# Editing a nanobody against a DUF1579 protein

The nanobody studied here covers a patch of strands and loops, rich in tryptophan and histidine, on a DUF1579 domain-containing protein from Planctomycetota. All structures and outcomes below come from computational predictions of the interface, and none is measured.

Target sequence: MDPDKPDRSEGAITASGNAVLYRWSHGGKEHNGKMEFAGQPAALRASWVDTFHAAEGLTLHGFLQHGVMHLFGTYPAGNGVEWGWQIEVDTRDRESFGLRMFNVVPAEGPVPAVALLATR

Starting nanobody: EVQLVESGGGLVQTGDSLRLSCAASGSISNVRFVAWFRQAPGKQRELVARVIGDDDPKYADFAKVRFTISRDTAKQTVYLQMSSLRPEDTAVYYCAVAGPPRVYWGQGTQVTVSS

In silico complex, binder last:
Amino acid sequence: MDPDKPDRSEGAITASGNAVLYRWSHGGKEHNGKMEFAGQPAALRASWVDTFHAAEGLTLHGFLQHGVMHLFGTYPAGNGVEWGWQIEVDTRDRESFGLRMFNVVPAEGPVPAVALLATR
Amino acid sequence: EVQLVESGGGLVQTGDSLRLSCAASGSISNVRFVAWFRQAPGKQRELVARVIGDDDPKYADFAKVRFTISRDTAKQTVYLQMSSLRPEDTAVYYCAVAGPPRVYWGQGTQVTVSS
């Protein structure tokens, strides 16, 4: 996935701003995801479910800065080792929101995985 | 779902060469991280070589001169060419691909290098 050429799709942000929902396609299949947010701008918690990426859900923690949520979580990568997953949710535009996700690989750091622009 | 199967390991002598193969079932065209790792007895699994997207490969220091990672996307296969093998290269070698917050590993192939 090229971070400079995001996929485009449809999405929504709840009225309270406590969740985003989005659709996307991969390999000809339709998928969808939801992120629910809680906590304070300096100490966010997010629950993320995505039918392709995170069907069993992933909990992330982070913060809100300048209209962009920065979230980080870990997932089991096998053999007792965890790798990182980083999400940026950019809600600064009134008619869309951006999702950027990174697979955080030990010793390599963030590797771009998802770039999505969802029209509200 | 991606399944990975490594092959090409075996028992060899110091100085020999081996080519490891990793065949993927299912598409890996959307996967940006492709790598070989190894794990010697009693040690943690360590990176040998990796490719991110279309970038040039990177290698662990012990592998820079002697090993070459390559990828054939048409065959959905990843390779590790190993030359000038040494006893300290003895390990189980694992192929890995990562994209979603999930890493797919093969079962591993044993490489044993005798003196």

Numbering runs sequentially along each chain, without an antibody scheme. Every edit is to the binder, and each round is compared with the current lead, initially the starting nanobody.

## Round 1: G99K

With G99K introduced, predicted affinity falls. The binder's Gly99, in CDR3, makes a backbone hydrogen bond to target Asn103. Lysine may crowd this close approach, but the variant has no reliable pose to confirm that.

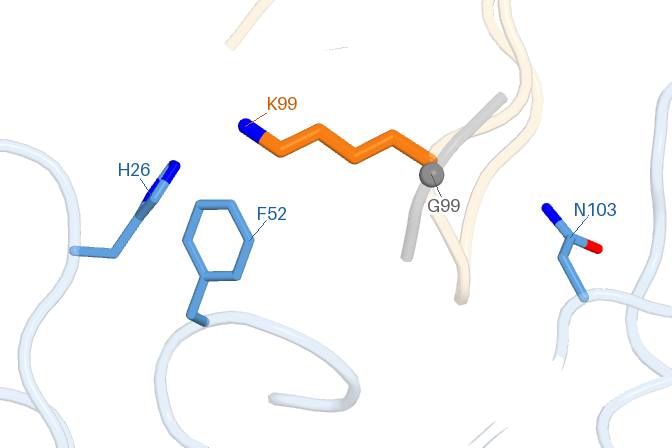
G99K near target His26, Phe52 and Asn103, with the old side chain gray, the new one orange and target residues blue. Dashes in these pictures mark polar contacts in a single prediction; the text goes by what most predictions agree on, which may be fewer bonds.

## Round 2: R32W, I52F, G99Y, P101W

With R32W, I52F, G99Y and P101W, modelled binding weakens. In the current lead, Ile52 of CDR2 touches target Val111, and Pro101 of CDR3 nestles among target Trp48, His53, Tyr75 and Trp85. So many new aromatic rings may not fit, though the pose is too uncertain to blame any one.

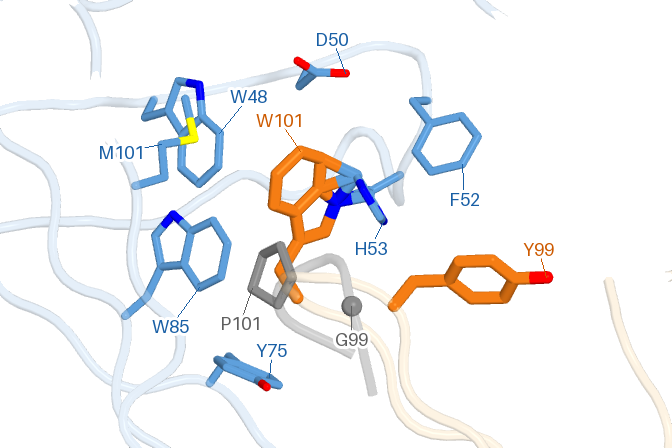
P101W and G99Y near target Trp48, Phe52, His53, Tyr75 and Trp85.

## Round 3: R50M, P100Y, P101F, V103D

With R50M, P100Y, P101F and V103D, the design is predicted to rank far below the current lead. The binder's Arg50, in CDR2, can no longer form its salt bridge with target Glu108. In CDR3, aspartate replaces a valine that lay against target Tyr75, Ala77 and Trp83. Either change could be costly, but no dependable pose emerges.

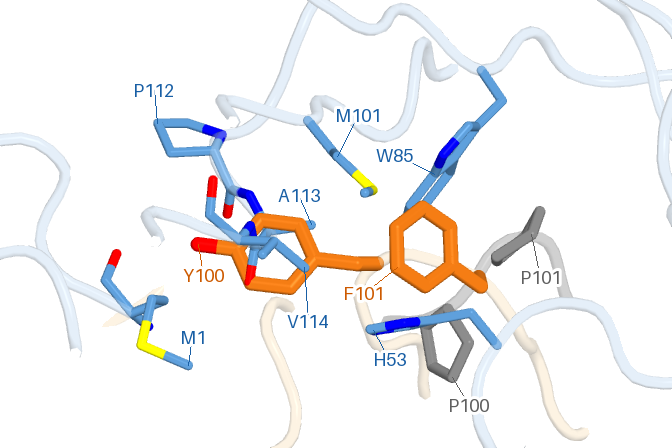
P101F and P100Y, overlaid on the earlier pose, near target His53, Trp85 and Val114.

## Round 4: R32M, F33L, R50Q, V103I

With R32M, F33L, R50Q and V103I introduced, computed affinity drops sharply. In CDR1, the original Arg32 hydrogen-bonds to the backbone of target Pro112, and Phe33 rests on target Trp83 and Val105. The variant gives up that arginine, that ring and the charge of Arg50 together, and its placement is unresolved.

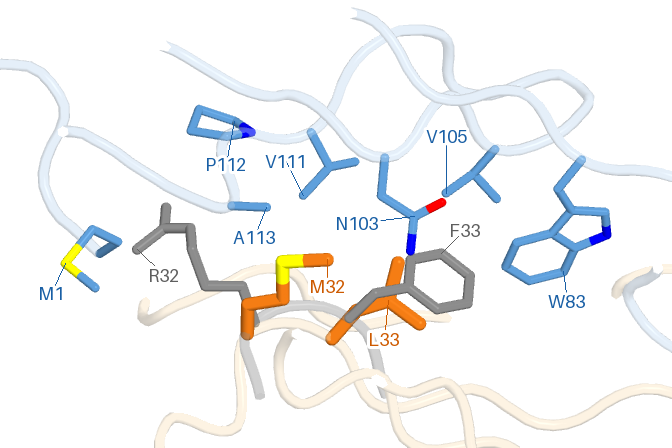
R32M and F33L, overlaid on the earlier pose, near target Met1, Trp83, Val105 and Pro112.

## Round 5: N30L, P101W

With N30L and P101W, predicted binding weakens. Leucine's side chain cannot reproduce the hydrogen bond from CDR1's Asn30 to target His26, and tryptophan may overfill the space around Pro101. Without a trustworthy pose, both remain conjecture.

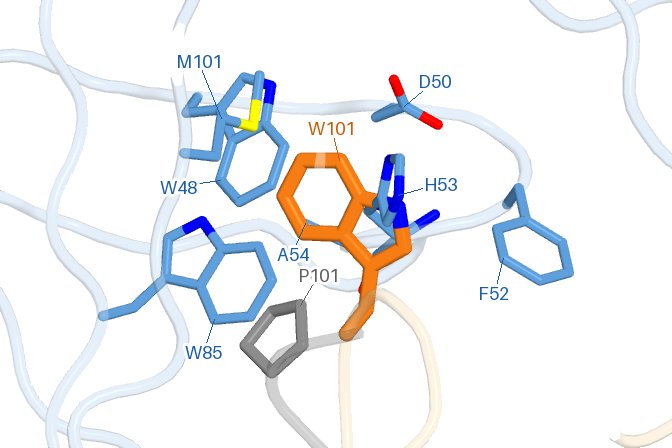
P101W, overlaid on the earlier pose, near target Trp48, His53 and Trp85.

## Round 6: R50G

With R50G, the design is expected to bind far less well than the current lead. No firm pose is found, but this lone edit removes both the packing and the salt bridge against target Glu108, suggesting that the pairing is an anchor.

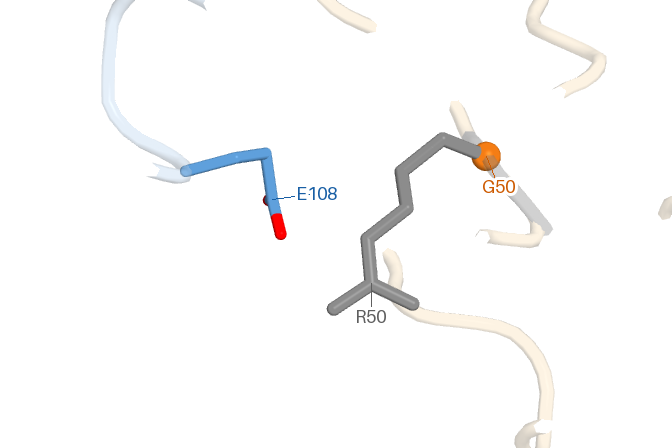
R50G, overlaid on the earlier pose, beside target Glu108.

## Round 7: R50Y

With R50Y introduced, predicted affinity declines. Tyrosine offers bulk and a hydroxyl, but no positive charge for target Glu108. That may explain the loss, although the new contacts cannot be established.

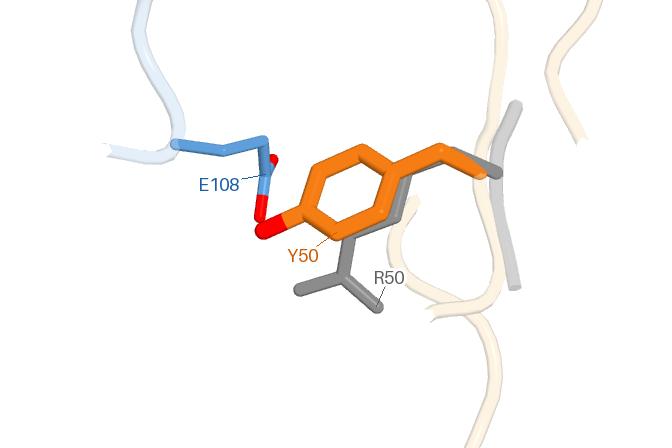
R50Y, overlaid on the earlier pose, beside target Glu108.

## Round 8: P101G

With P101G, modelled binding weakens. Glycine leaves no side chain to sit among target Trp48, His53, Tyr75 and Trp85, and it should make CDR3 more flexible. The pose is uncertain, so either effect could be responsible.

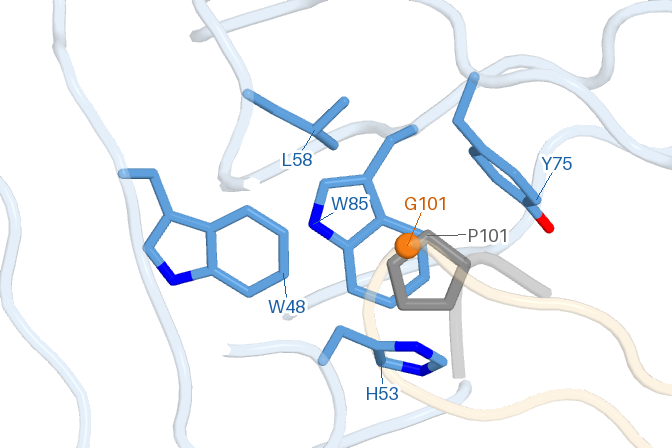
P101G near target Trp48, His53, Leu58, Tyr75 and Trp85.

## Round 9: R50F

With R50F, the design ranks below the current lead in predicted binding. It too lacks a reliable pose. A nonpolar ring is a poor partner for the carboxylate of target Glu108, and bulk alone apparently cannot replace arginine.

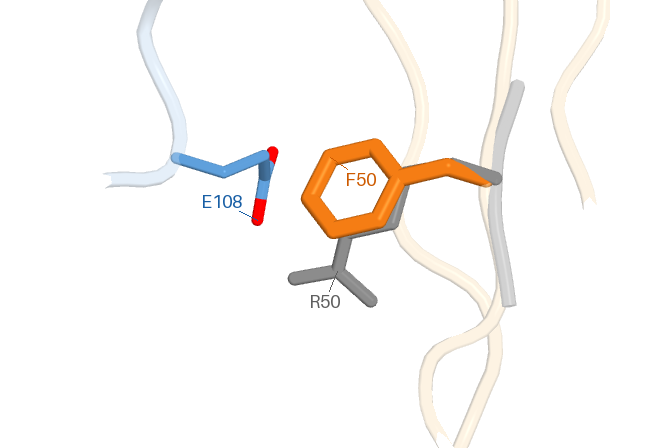
R50F, overlaid on the earlier pose, beside target Glu108.

## Round 10: F33L, R50Y, P100T, V103W

With F33L, R50Y, P100T and V103W introduced, computed affinity falls. The original Pro100 of CDR3 lies against target Phe52 and His53, but the variant's contacts are unclear. R50Y was already unfavorable alone, so little can be inferred about the other edits.

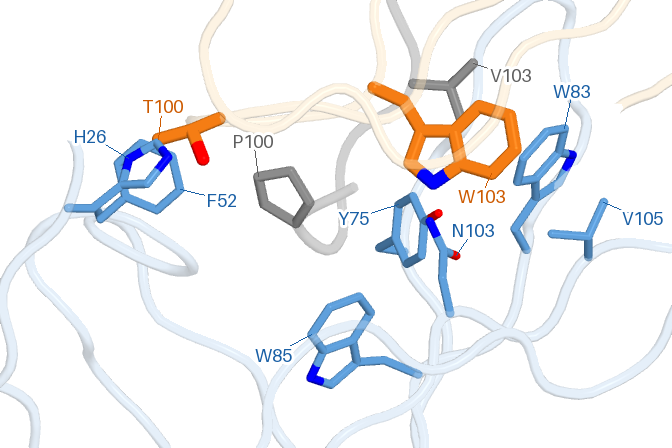
V103W and P100T, overlaid on the earlier pose, near target Phe52, Tyr75, Trp83 and Trp85.

## Round 11: R32F, P100Q, P101T, V103E

With R32F, P100Q, P101T and V103E, predicted binding weakens greatly. Polar or charged side chains replace the nonpolar CDR3 residues that meet the target's aromatic rings. That mismatch is a plausible cause, but Arg32 also changes and no credible pose results.

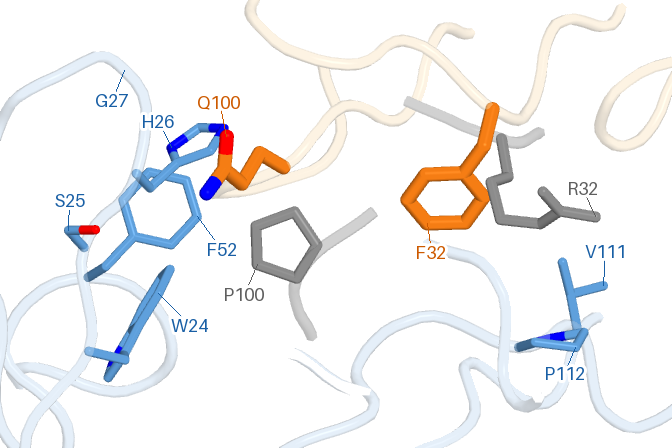
R32F and P100Q, overlaid on the earlier pose, near target Trp24, His26, Phe52 and Pro112.

## Round 12: P101A

With P101A, the design is predicted to rank far above the current lead, and replaces it. Ala101 keeps proline's contacts with target Trp48, His53, Tyr75 and Trp85, and adds backbone hydrogen bonds to target His53 and Asn103. The binder's Pro100 now reaches target Trp85 and Val114, while its framework Trp105 meets target Trp83.

Unlike proline, alanine has a backbone NH to donate, and its small size may let the loop settle in. Glycine has that NH too, yet fared worse, so alanine's methyl group probably matters for packing or for restraining the loop.

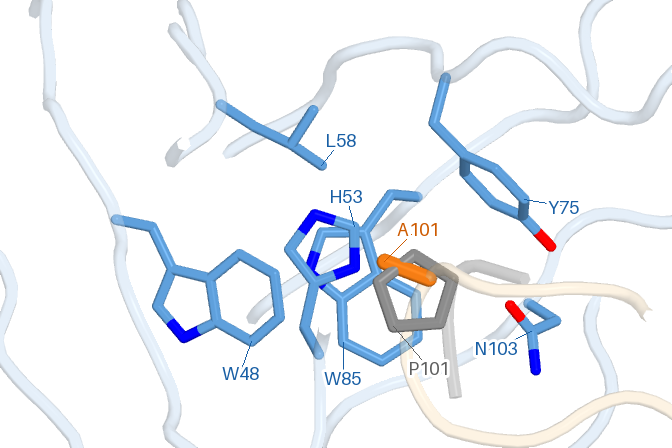
P101A near target Trp48, His53, Tyr75, Trp85 and Asn103.

## Round 13: V31I, F33Y

With V31I and F33Y introduced in CDR1, predicted affinity rises, and both are carried forward. Val31 only grazed target Phe52, and Ile31 has no stable contact. Tyr33 stays on target Trp83 and Val105 but loses Val111. Nearby, the binder's Asn30 gains target Met1, and its Arg32 gains packing on Pro3 and Pro112. The benefit may be indirect, since the edited residues' own contacts do not explain it.

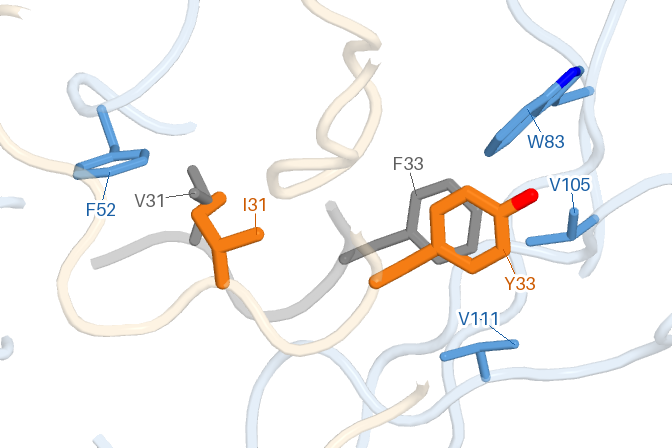
F33Y and V31I near target Phe52, Trp83, Val105 and Val111.

## Round 14: R32K, R50S, P100T, R102L

With R32K, R50S, P100T and R102L, modelled binding weakens markedly. Lys32 touches target Met1 but loses arginine's salt bridge to Asp4. Ser50 offers target Glu108 a hydrogen bond in place of a salt bridge. Thr100 loses proline's packing on target Phe52 and Trp85, and Leu102 makes no lasting contact where arginine made little. The binder shifts, and Gly99 loses its bond to target Asn103. These losses probably add up.

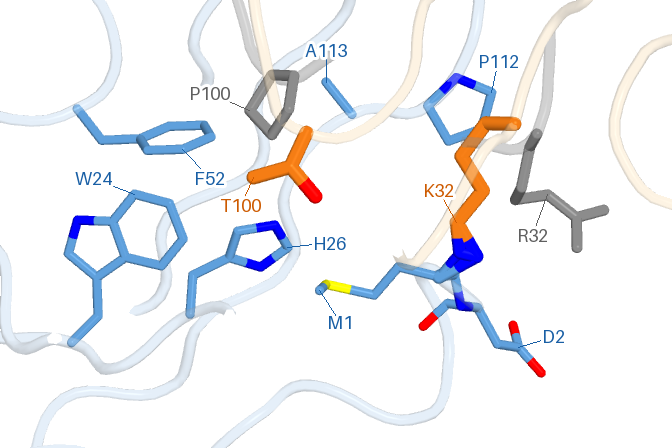
P100T and R32K, with the old binder overlaid on the new pose, near target Met1, His26, Phe52 and Pro112.

## Round 15: R50K

With R50K, the design falls far below the current lead in predicted binding. Lys50 keeps a salt bridge to target Glu108 but loses arginine's packing against it. The pose moves, and CDR1 gives up contacts with target Met1, Pro3 and Pro112. Charge alone seems insufficient: arginine's reach and flat guanidinium group may hold the binder in position.

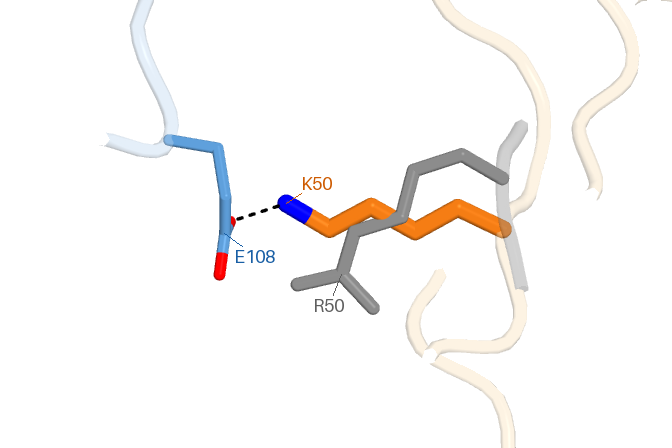
R50K beside target Glu108.

## Round 16: G99H

With G99H introduced, computed affinity drops steeply. His99 preserves the backbone bond to target Asn103 and adds packing on Phe52, yet CDR1 loses contacts with target Met1, Pro3 and Pro112. Other contacts appear, so the size of the drop is not fully explained. Taken with G99K, it suggests that this position accommodates a side chain poorly.

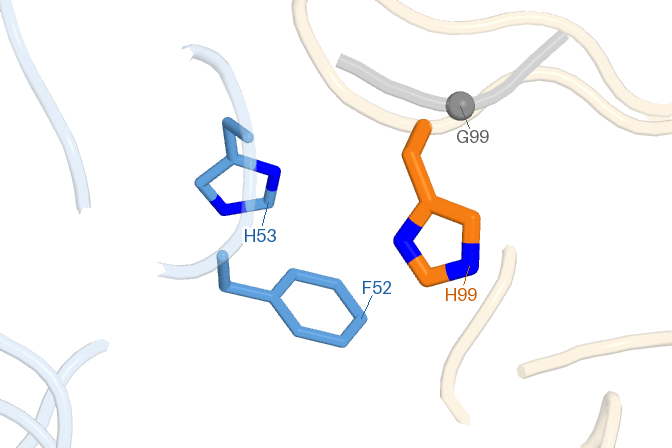
G99H near target Phe52 and His53.

## Round 17: V34L, I52L, D56Y, P57K

With V34L, I52L, D56Y and P57K, predicted binding improves, and this design becomes the current lead. In CDR2, Tyr56 lies against target Met1, Asp2 and Pro3, where aspartate had no stable contact, and Leu52 keeps isoleucine's contact with target Val111. Binder positions 34 and 57 remain without steady partners.

The pose shifts, and CDR1 trades some contacts for others: Ile31 meets target Phe52, and Tyr33 hydrogen-bonds to target Glu108. A neutral ring plausibly suits the target's acidic N-terminus better than aspartate does, but no edit here is tested alone.

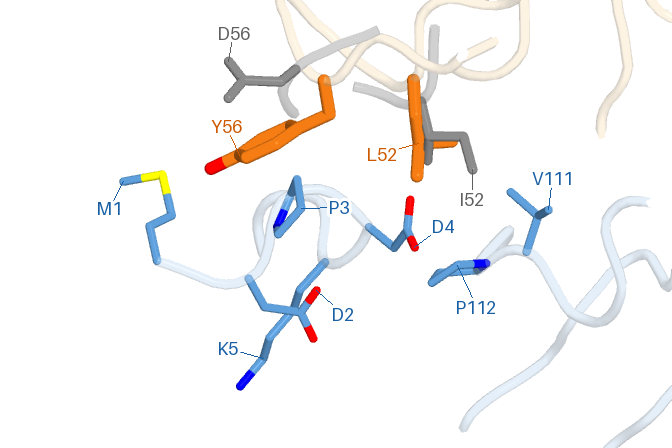
I52L and D56Y, with the old binder overlaid on the new pose, near target Met1, Asp2, Pro3 and Val111.

## Round 18: R32W, L52F, Y56G, G99E

With R32W, L52F, Y56G and G99E, the design is expected to rank far below the current lead. Glycine removes the ring covering the target's N-terminus, tryptophan replaces an arginine lying against target Asp7 and His26, and position 99 again acquires a side chain. With no dependable pose, these effects cannot be separated.

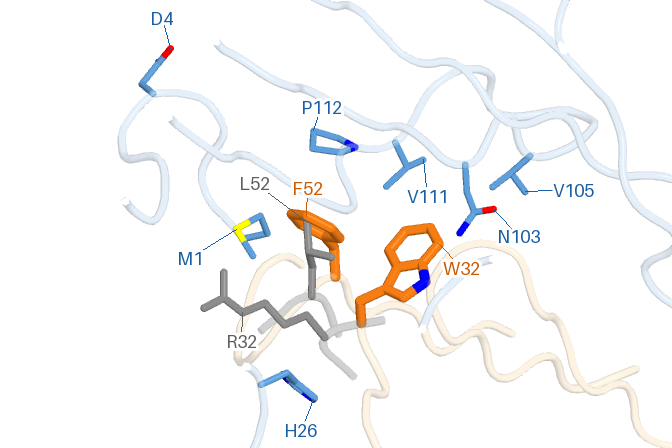
R32W and L52F near target Met1, His26, Val111 and Pro112.

## Round 19: Y33F, L34V, Y56D, A101P

With Y33F, L34V, Y56D and A101P introduced, predicted affinity falls sharply. Each restores a starting residue. Phe33 cannot hydrogen-bond to target Glu108, and Asp56 loses hold of the target's N-terminus. The binder shifts, leaving Pro101 only skimming the aromatic pocket, without alanine's backbone bonds. Given round 12, A101P probably contributes, though it is not isolated here.

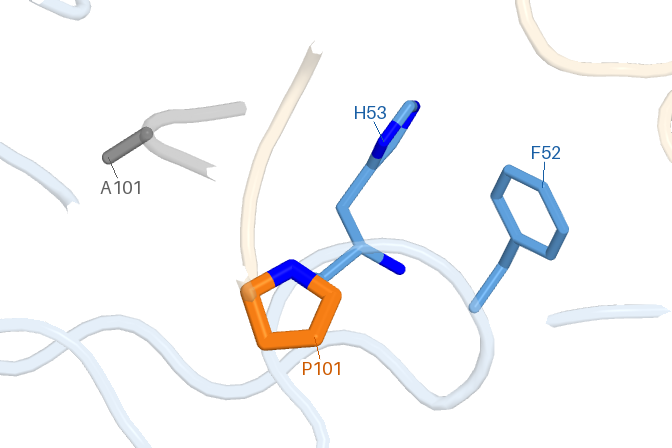
A101P, with the old binder overlaid on the new pose, near target Phe52 and His53.

## The best design

The best design comes from round 17 and carries V31I, F33Y, V34L, I52L, D56Y, P57K and P101A. It is predicted to bind far better than the starting nanobody, and its interface is modelled with confidence.

Final nanobody: EVQLVESGGGLVQTGDSLRLSCAASGSISNIRYLAWFRQAPGKQRELVARVLGDDYKKYADFAKVRFTISRDTAKQTVYLQMSSLRPEDTAVYYCAVAGPARVYWGQGTQVTVSS

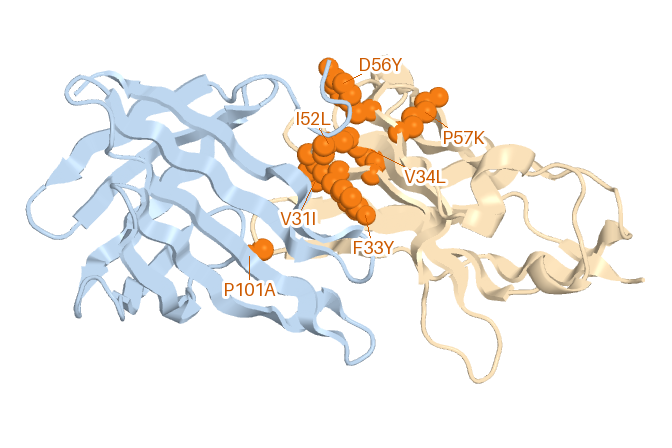
The final complex, with the target pale blue, the binder pale orange and side chains that differ from the start as orange spheres.

## What this target wants from a binder

The predictions favor a compact CDR3 against the target's aromatic rings. Binder position 101 does best as alanine, which sits among target Trp48, His53, Tyr75 and Trp85 with its backbone free to hydrogen-bond. Gly99 is best kept for its approach to target Asn103. Nonpolar Pro100 and Val103 pack on either side of Ala101, though they were only changed alongside other residues.

At target Glu108, the predictions favor binder Arg50 over every replacement tried, including lysine. With less certainty, since they arrived in groups, they also favor Tyr33 near target Glu108, Leu52 on target Val111 and Tyr56 on the target's N-terminus.

The edits to avoid, on this computed evidence, are replacing Arg50, adding a side chain at 99, and using glycine or proline at 101. Combinations that put large rings at 101 or acids at 103 also fare poorly.